# Interface chemistry of a minibinder against SecB

An arginine stood out at this site, a long, charged side chain on a helical surface made mostly of hydrophobic residues, with a β-strand nearby. The target was the preprotein translocase subunit SecB from Clostridiaceae, and the design was a 75-residue minibinder. All structures and outcomes here were computed, and none was measured in an experiment.

Target sequence: MKKNSVLKFTDYVVDEIIFKNNYSDEESFNIDFDIDSNVNFKDETNFELHMVVELFKSLDISPFKMRVKVTGFFQIESMEAGKKENFVKQNAVAILFPYVRALISNYTALCNVPPLILPPINVVEYIKNKSSEI

Starting binder: SEEENFLFLLKPYNYDGEDEEDELIVIADATKLSPDDVLLHVADLLLYFGSQSEVEVLFEGDPELAEKVDRLVNQ

Computed backbone of the complex, before any changes:
């Protein structure tokens, strides 16, 4: 018999977008990105996921630089799942990240630069490899 | 308020490599997404999660959009 944990994503808000165009004529570029996140529980079931994505932060030559901060609002139903913060964070990151990808592609298109679509990435493995638990 | 739209993900998980198998049910409120953004989101979820585990994506909401999601999921 399967035991069910229920994770609900209800909405997100955009806390910050900073975009600085570099007016590059390059037709292609290597995408450079940095993703950070943290979870903040409001009570036993409600938490926020704060996610920051920075594009081309470390490069001197890039088509633009961009920073996006979002807060996702989630509920987790199951006392066991709610107590496993890393499990909750990993799944919430996977759910929120596609919304941030869409935001970046829409925003860059509105800026009349070639739209930037983040490539397929295993965002859960990315967060694990950063070892932000320290 | 018009139609409320929700995406559902059902995935098995094994958090720490033990033999226990639990099921995670994800419910994502997609009411504020345009129909095209919902379809793109479903496609992204199928590519990401479908390649890594047995994942089922379901949609509940606007009937016309639900038909489009169903075709995408079952292609």
């Amino acid at each position: 018999m399967k035991k069910n944990s229920v994770l609900k994503f209800t909405d997100y808000v955009v806390d910050e977008i900073i975009f600085k165009n570099n007016y590059s004529d390059e037709e292609s570029f290597n995408i450079d990105f940095d993703i950070d996140s943290n979870v903040n529980f409001k009570d036993e079931t409600n938490f926020e996921l704060h996610m920051v994505v920075e594009l081309f932060k470390s490069l001197d030559i890039s088509p633009f630089k961009m920073r996006v901060k979002v807060t996702g609002f989630f509920q987790i139903e199951s006392m066991e799942a709610g107590k496993k913060e890393n499990f909750v964070k990993q799944n919430a990151v996977a759910i929120l990240f596609p919304y941030v990808r869409a935001l970046i592609s829409n925003y860059t298109a509105l800026c009349n630069v070639p739209p930037l679509i983040l490539p397929p990435i295993n965002v859960v493995e990315y967060i694990k490899n950063k070892s932000s638990e320290i | 308020s018009e139609e409320e739209n929700f995406l559902f993900l059902l995935k098995p998980y094994n958090y720490d490599g033990e033999d226990e198998e639990d099921e995670l049910i994800v419910i994502a409120d997609a009411t504020k997404l345009s129909p095209d953004d919902v379809l793109l989101h479903v496609a992204d979820l199928l590519l990401y999660f479908g390649s890594q585990s047995e994942v089922e994506v379901l949609f509940e909401g606007d009937p016309e959009l639900a038909e489009k999601v169903d075709r995408l999921v079952n292609q």

At the start, the binder's second strand paired with the target strand from K3 to F9. Its first helix lay across target A94, P98 and Y99, and binder D44 formed a salt bridge with the arginine, R101. Each candidate was made from the best design so far, called the baseline, and compared with it. All substitutions were in the binder.

## 1. Positions 21 and 48

With E to P at position 21 and Y to E at position 48, the binder was expected to bind more tightly. In the helix, Y48 had rested on target A94, whereas E48 lay against target N122 and V124. Loop residue 21, previously without a lasting contact, now grazed target K2, and binder D22 gained a hydrogen bond to the backbone of target K3. Proline may have steadied the entry to the strand, but neither substitution was tested alone. Both were carried forward.

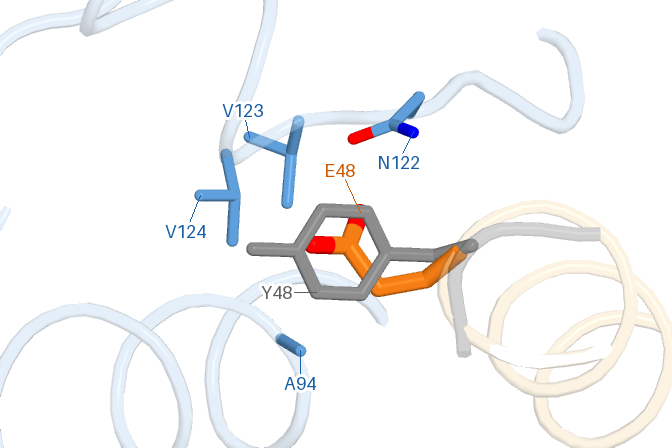
Y to E at position 48, with the old side chain in gray overlaid on the new pose, the new one in orange, and target A94, N122 and V124 in blue. Dashes in these pictures mark polar contacts in a single prediction; the text follows the consensus of the predictions, so the two can differ.

## 2. Positions 28 and 37

A to I at position 28 and D to V at position 37 probably left the binder holding the target far less tightly. Binder A28 had touched target F9 from the strand, and binder D37 had touched target A102 from the helix. The candidate could not be placed reliably on the target. Isoleucine may have crowded a small space, or β-branched valine may have strained the helix.

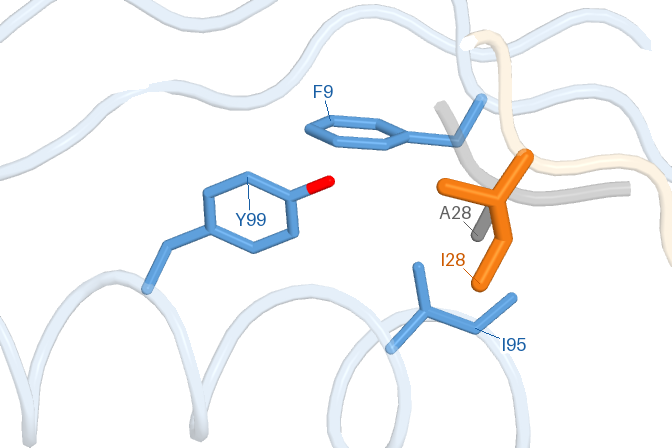
A to I at position 28, with target F9, I95 and Y99.

## 3. Positions 14 and 48

For the candidate with N to Y at position 14 and E to F at position 48, the interface was predicted to bind worse. Loop position 14 made no lasting target contact with either side chain. F48 kept the contacts with target N122 and V124 and added target A94, so the contacts did not explain the decline. The baseline stayed unchanged.

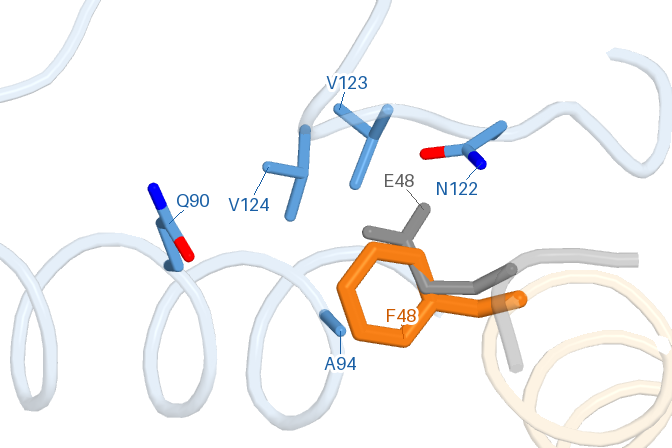
E to F at position 48, with target A94, N122 and V124.

## 4. Position 27

The candidate with I to E at position 27 was a weaker binder than the baseline in the prediction. Its backbone hydrogen bonds to target L7 and F9 survived. The side chain left target V6, lay against target K8 and hydrogen-bonded to target S5, while binder D22 lost its bond to target K3. The new polar contact apparently did not make up for the change, perhaps because glutamate is less suited to a strand.

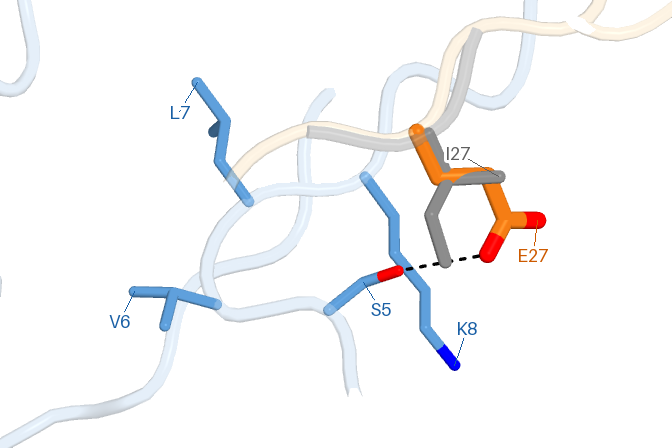
I to E at position 27, with target S5, V6, L7 and K8.

## 5. Positions 41 and 44

With H to F at position 41 and D to L at position 44 introduced, the computed affinity fell. F41 added target Y99 to the existing contacts with I95 and P98. L44 lay against target P98 and R101, but could not reproduce aspartate's salt bridge to R101 or its hydrogen bond to the backbone of target I121, a plausible cost. Elsewhere, binder Y15 reached target F87, while binder D37 and L47 lost target A102 and I121, respectively. The pair was not kept.

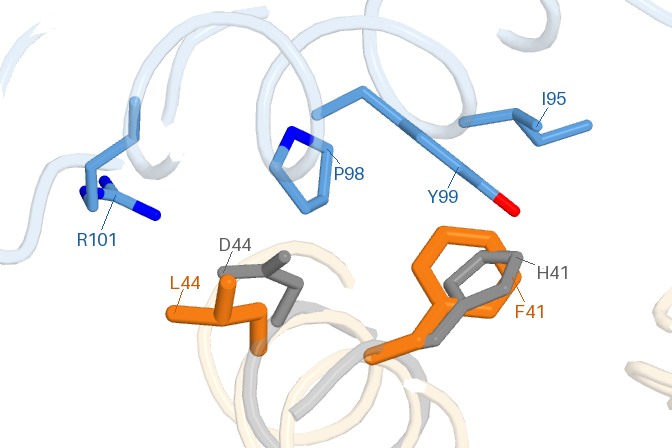
H to F at position 41 and D to L at position 44, with the old binder overlaid on the new pose beside target I95, P98, Y99 and R101.

## 6. Position 27

Given I to L at position 27, the binder was predicted to bind the target worse. Strand pairing with target L7 and F9 held, but the side chain moved from target V6 to K8, and binder I25 came away from target N4. Leucine is about as hydrophobic as isoleucine, which suggested that shape mattered here. I27 remained in the baseline.

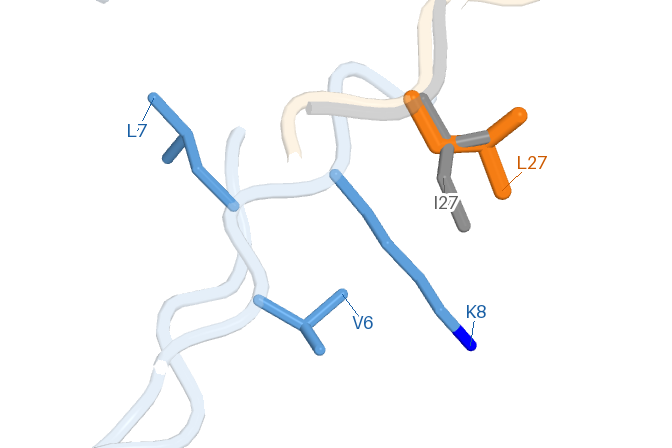
I to L at position 27, with target V6, L7 and K8.

## 7. Position 29

With D to F at position 29, the binder was expected to bind much less tightly. D29, at the end of the pairing strand, had made a backbone hydrogen bond to target Y99. The candidate had no dependable bound arrangement. Since the old bond involved the backbone, the trouble may have been a change in local conformation or a lack of room for the ring.

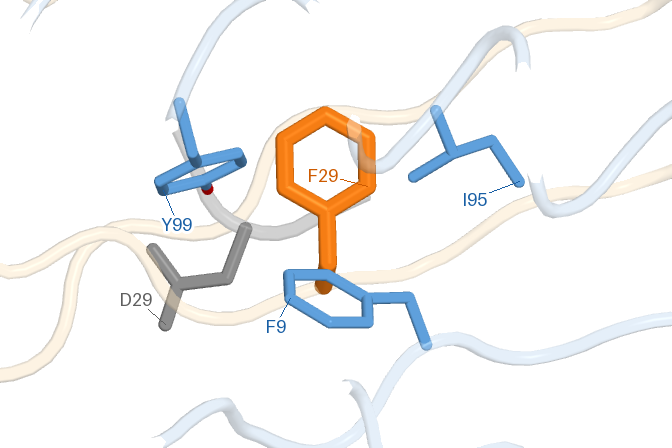
D to F at position 29, with target F9, I95 and Y99.

## 8. Positions 24 and 25

In the model, L to A at position 24 and I to L at position 25 left the binder attached far less tightly. L24 had nestled against target S5, F87 and N91, while I25 had touched target N4 and paired with the backbone of S5 and L7. No reliable complex emerged. Alanine may have left a gap beside target F87, and leucine may have supported the strand less well, but the two effects could not be separated.

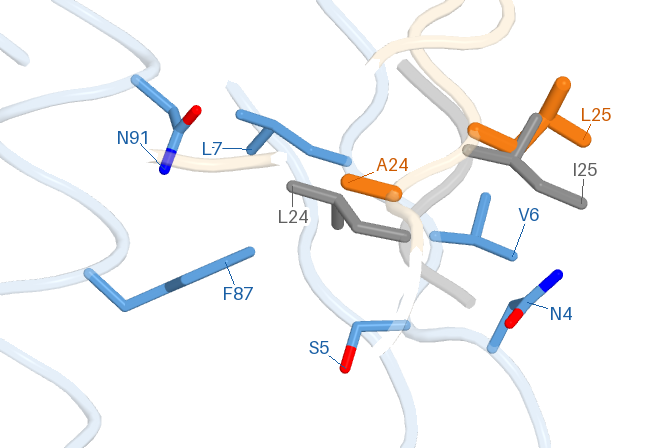
L to A at position 24 and I to L at position 25, with target N4, S5, L7, F87 and N91.

## 9. Position 27

For the candidate with I to M at position 27, the interface was predicted to bind about as well as before. Like leucine, methionine kept the backbone pairing and exchanged target V6 for K8, and binder I25 again lost target N4. Binder D44 also gained a contact with target P120. Methionine's flexibility may have helped, though the local contacts did not explain why it fared better than leucine. The baseline retained I27.

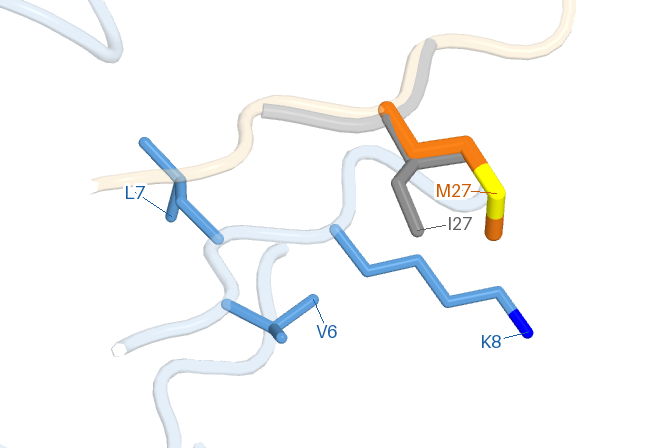
I to M at position 27, with target V6, L7 and K8.

## 10. Position 44

The candidate with D to V at position 44 was modelled as a far weaker binder than the baseline, and its placement on the target was uncertain. Valine has no carboxylate to pair with target R101 or to accept a hydrogen bond from the backbone of target I121. This single substitution suggested that those polar interactions anchored the helix, although valine's poor fit in helices could have added to the loss.

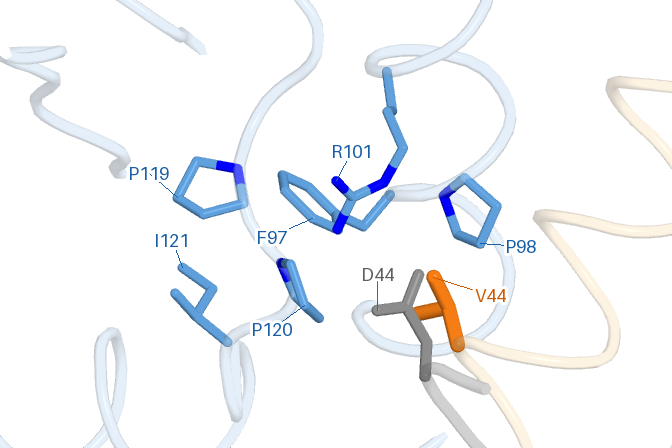
D to V at position 44, with target P98, R101, P120 and I121.

## 11. Positions 20 and 49

With E to K at position 20 and F to V at position 49 introduced, the predicted affinity dropped. E20 had only brushed target K2, and F49 had rested on target A94. Neither replacement kept a lasting contact. Binder A28 and E48 also lost target F9 and V124, respectively, while binder D44 gained target F97. Valine was perhaps too short to reach the target, but the charge reversal in the loop could have contributed. Neither was kept.

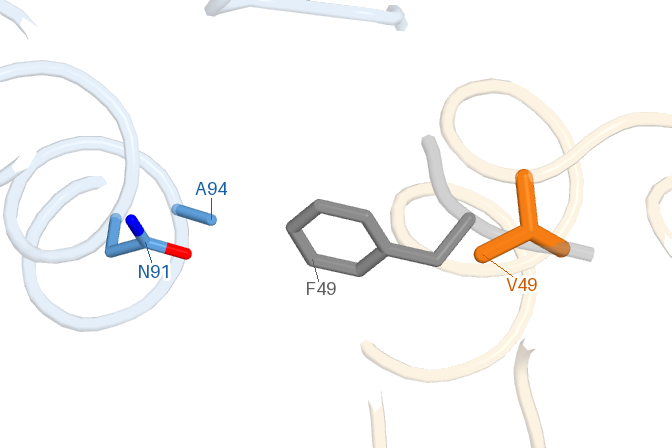
F to V at position 49, with target N91 and A94.

## 12. Position 41

Given H to F at position 41 alone, the binder was expected to bind the target better. Histidine had touched target I95 and P98, and phenylalanine extended that contact to Y99, although binder I25 lost target N4. A nonpolar ring probably suited this hydrophobic patch better than histidine's polar one. Because candidate 5 came from the same baseline, the result also pointed to L44 as the source of that decline. F41 joined the baseline.

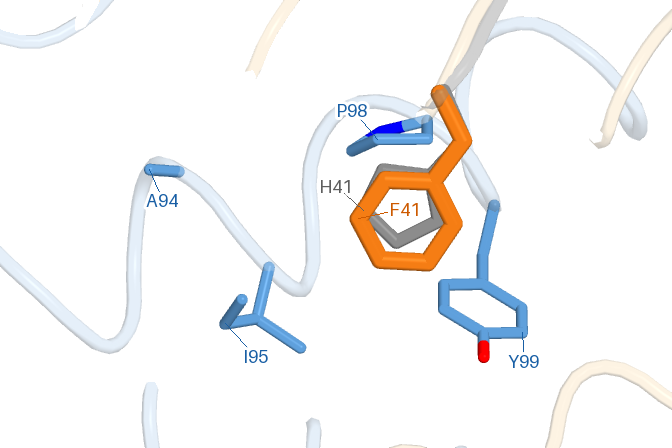
H to F at position 41, with target I95, P98 and Y99.

## 13. Positions 21 and 40

P to L at position 21 and L to A at position 40 were predicted to leave the binder much less tightly bound. Position 21 lost its light touch on target K2, and A40 no longer reached target R101 and P120. Further along the helix, A43 lost target P120, D44 its hydrogen bond to target I121, and E48 its contact with target V124. This pattern suggested that L40 helped seat the helix, though removing the proline may also have mattered.

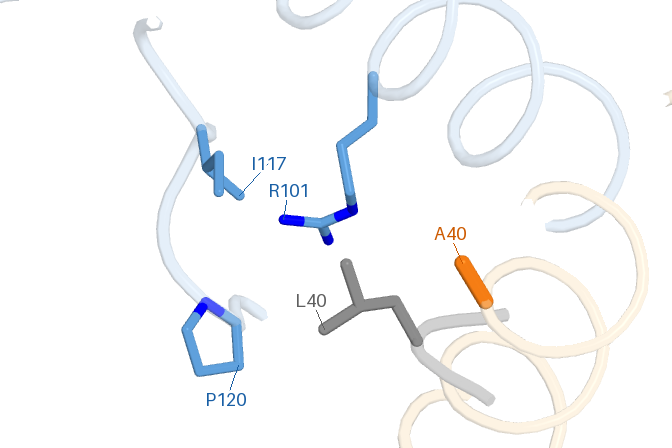
L to A at position 40, with target R101, I117 and P120.

## 14. Positions 13 and 40

For the candidate with Y to W at position 13 and L to I at position 40, the modelled interface bound worse. W13 stayed on target F87 but lacked tyrosine's hydrogen bond to target S5 and its contact with M79. I40 kept target R101 but lost P120. Binder A43 again lost target P120, and binder D44 its bond to target I121, while binder E20 gained a hydrogen bond to the backbone of target M1. The repeated losses hinted that leucine's shape mattered at position 40, without ruling out a cost from W13.

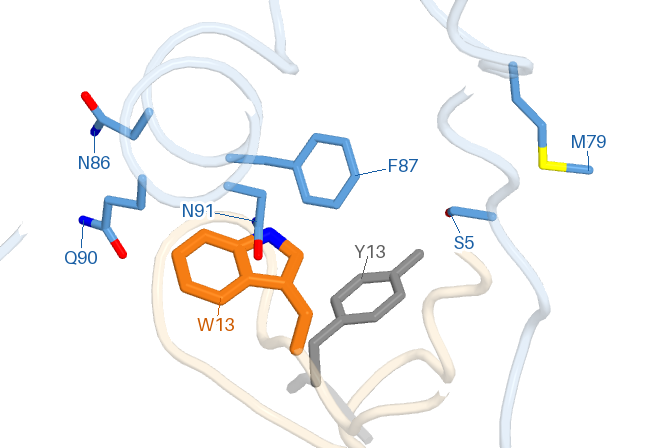
Y to W at position 13, with target S5, M79 and F87.

## 15. Positions 24 and 40

The candidate with L to K at position 24 and L to E at position 40 was predicted to be a much weaker binder than the baseline. L24 had lain against target S5, F87 and N91, and L40 against target R101 and P120. No trustworthy bound structure resulted, even though glutamate could in principle pair with the arginine. Burying charges at these packed positions was probably costly, with each one's share unknown.

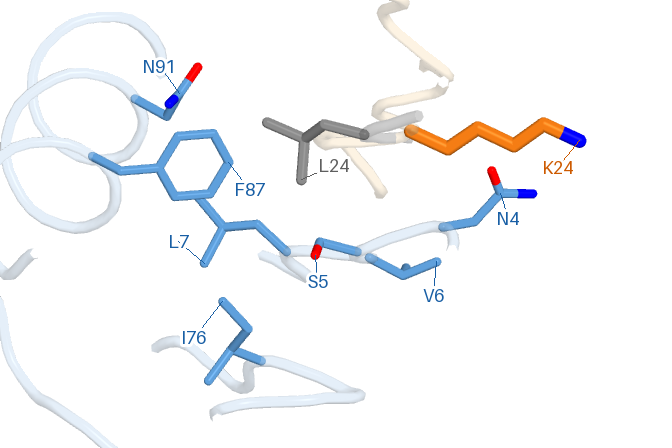
L to K at position 24, with target S5, F87 and N91.

## 16. Positions 45 and 47

With L to D at position 45 and L to E at position 47 introduced, the computed affinity fell sharply. L45 had only skimmed target I95, while L47 had covered target P120 and I121. The candidate could not be positioned with confidence. The acidic side chains may have disrupted hydrophobic packing against the target, destabilized the binder's helix, or both. The baseline kept both leucines.

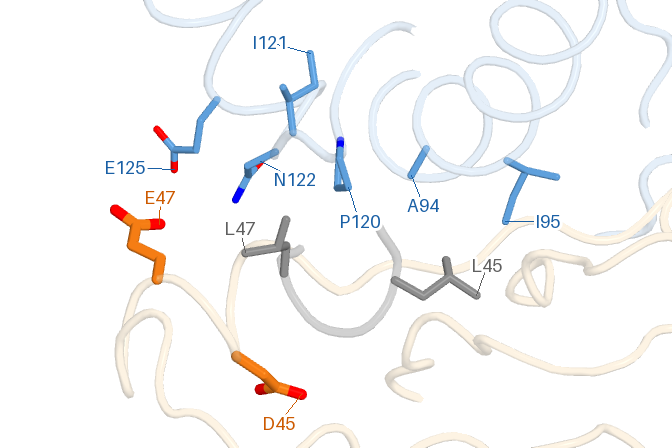
L to D at position 45 and L to E at position 47, with the candidate overlaid on the earlier pose beside target I95, P120 and I121.

## 17. Positions 48 and 49

Given E to F at position 48 and F to Y at position 49, the binder was predicted to bind the target better. F48 added target A94 to N122 and V124, while position 49 moved from A94 to target N91, where tyrosine both packed and formed a hydrogen bond. Binder D16 gained a salt bridge with target K84, and binder I25 met target V6. Binder L24, V26 and I27 lost their packing against target N91, L7 and V6, respectively.

F48 had made the same contacts in candidate 3, which fared worse, so its value may have depended on its neighbors. Possibly Y49 made room for it at target A94, but neither substitution was isolated. Both were carried forward.

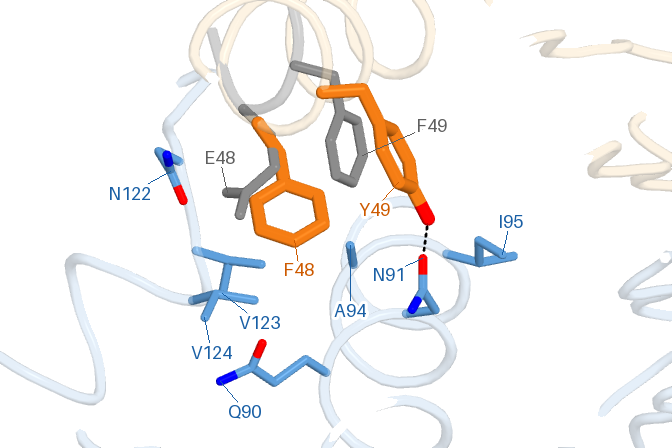
E to F at position 48 and F to Y at position 49, with target N91, A94, N122 and V124.

## 18. Position 29

With D to P at position 29, the binder was expected to bind far less tightly. Proline touched target F9 and kept the backbone hydrogen bond to target Y99, but lost the backbone pairing with F9. Proline has no amide hydrogen to donate, so it probably cut the strand pairing short. Binder D16 also lost its salt bridge with target K84. New contacts from binder A28, D44 and F48 to target F9, F97 and Q90, respectively, did not compensate.

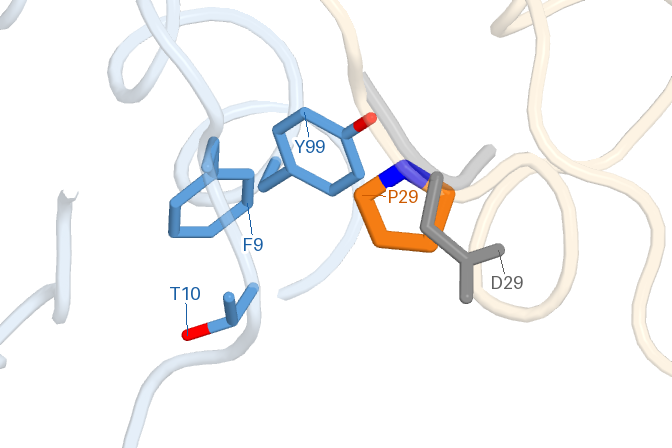
D to P at position 29, with target F9, T10 and Y99.

## The final design

Candidate 17 was the best overall, with a confidently modelled interface and far better predicted binding than the start. Its net substitutions were E to P at position 21, H to F at position 41, Y to F at position 48 and F to Y at position 49.

Final binder: SEEENFLFLLKPYNYDGEDEPDELIVIADATKLSPDDVLLFVADLLLFYGSQSEVEVLFEGDPELAEKVDRLVNQ

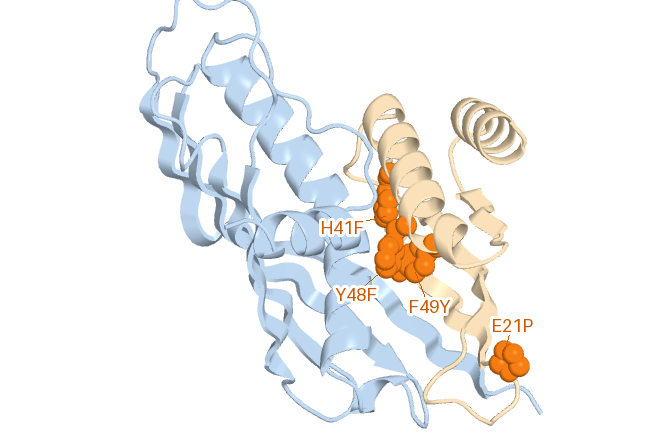
The final complex, with the target in pale blue, the binder in pale orange and the side chains that differ from the start as orange spheres.

## What this target wants from a binder

The predictions favored an unbroken binder strand at positions 23 to 29, paired with target S5, L7 and F9. Along it, they favored leucine at 24 against target F87, isoleucine or methionine at 27, and aspartate over phenylalanine or proline at 29.

On the binder helix, the clearest preferences were aspartate at 44, linking target R101 and the I121 backbone, and a nonpolar ring at 41 against target I95, P98 and Y99. Paired substitutions gave less direct support for leucines at 40 and 47 around target P120, tyrosine at 13 beside target F87, and F48 together with Y49 across target N91, A94, N122 and V124.

The predictions disfavored replacing D44 with a hydrophobic residue or interrupting the strand's backbone bonds. They also went against candidates that shortened the interface leucines or replaced them with charged residues. Added packing was not enough when an anchoring salt bridge or backbone hydrogen bond was lost.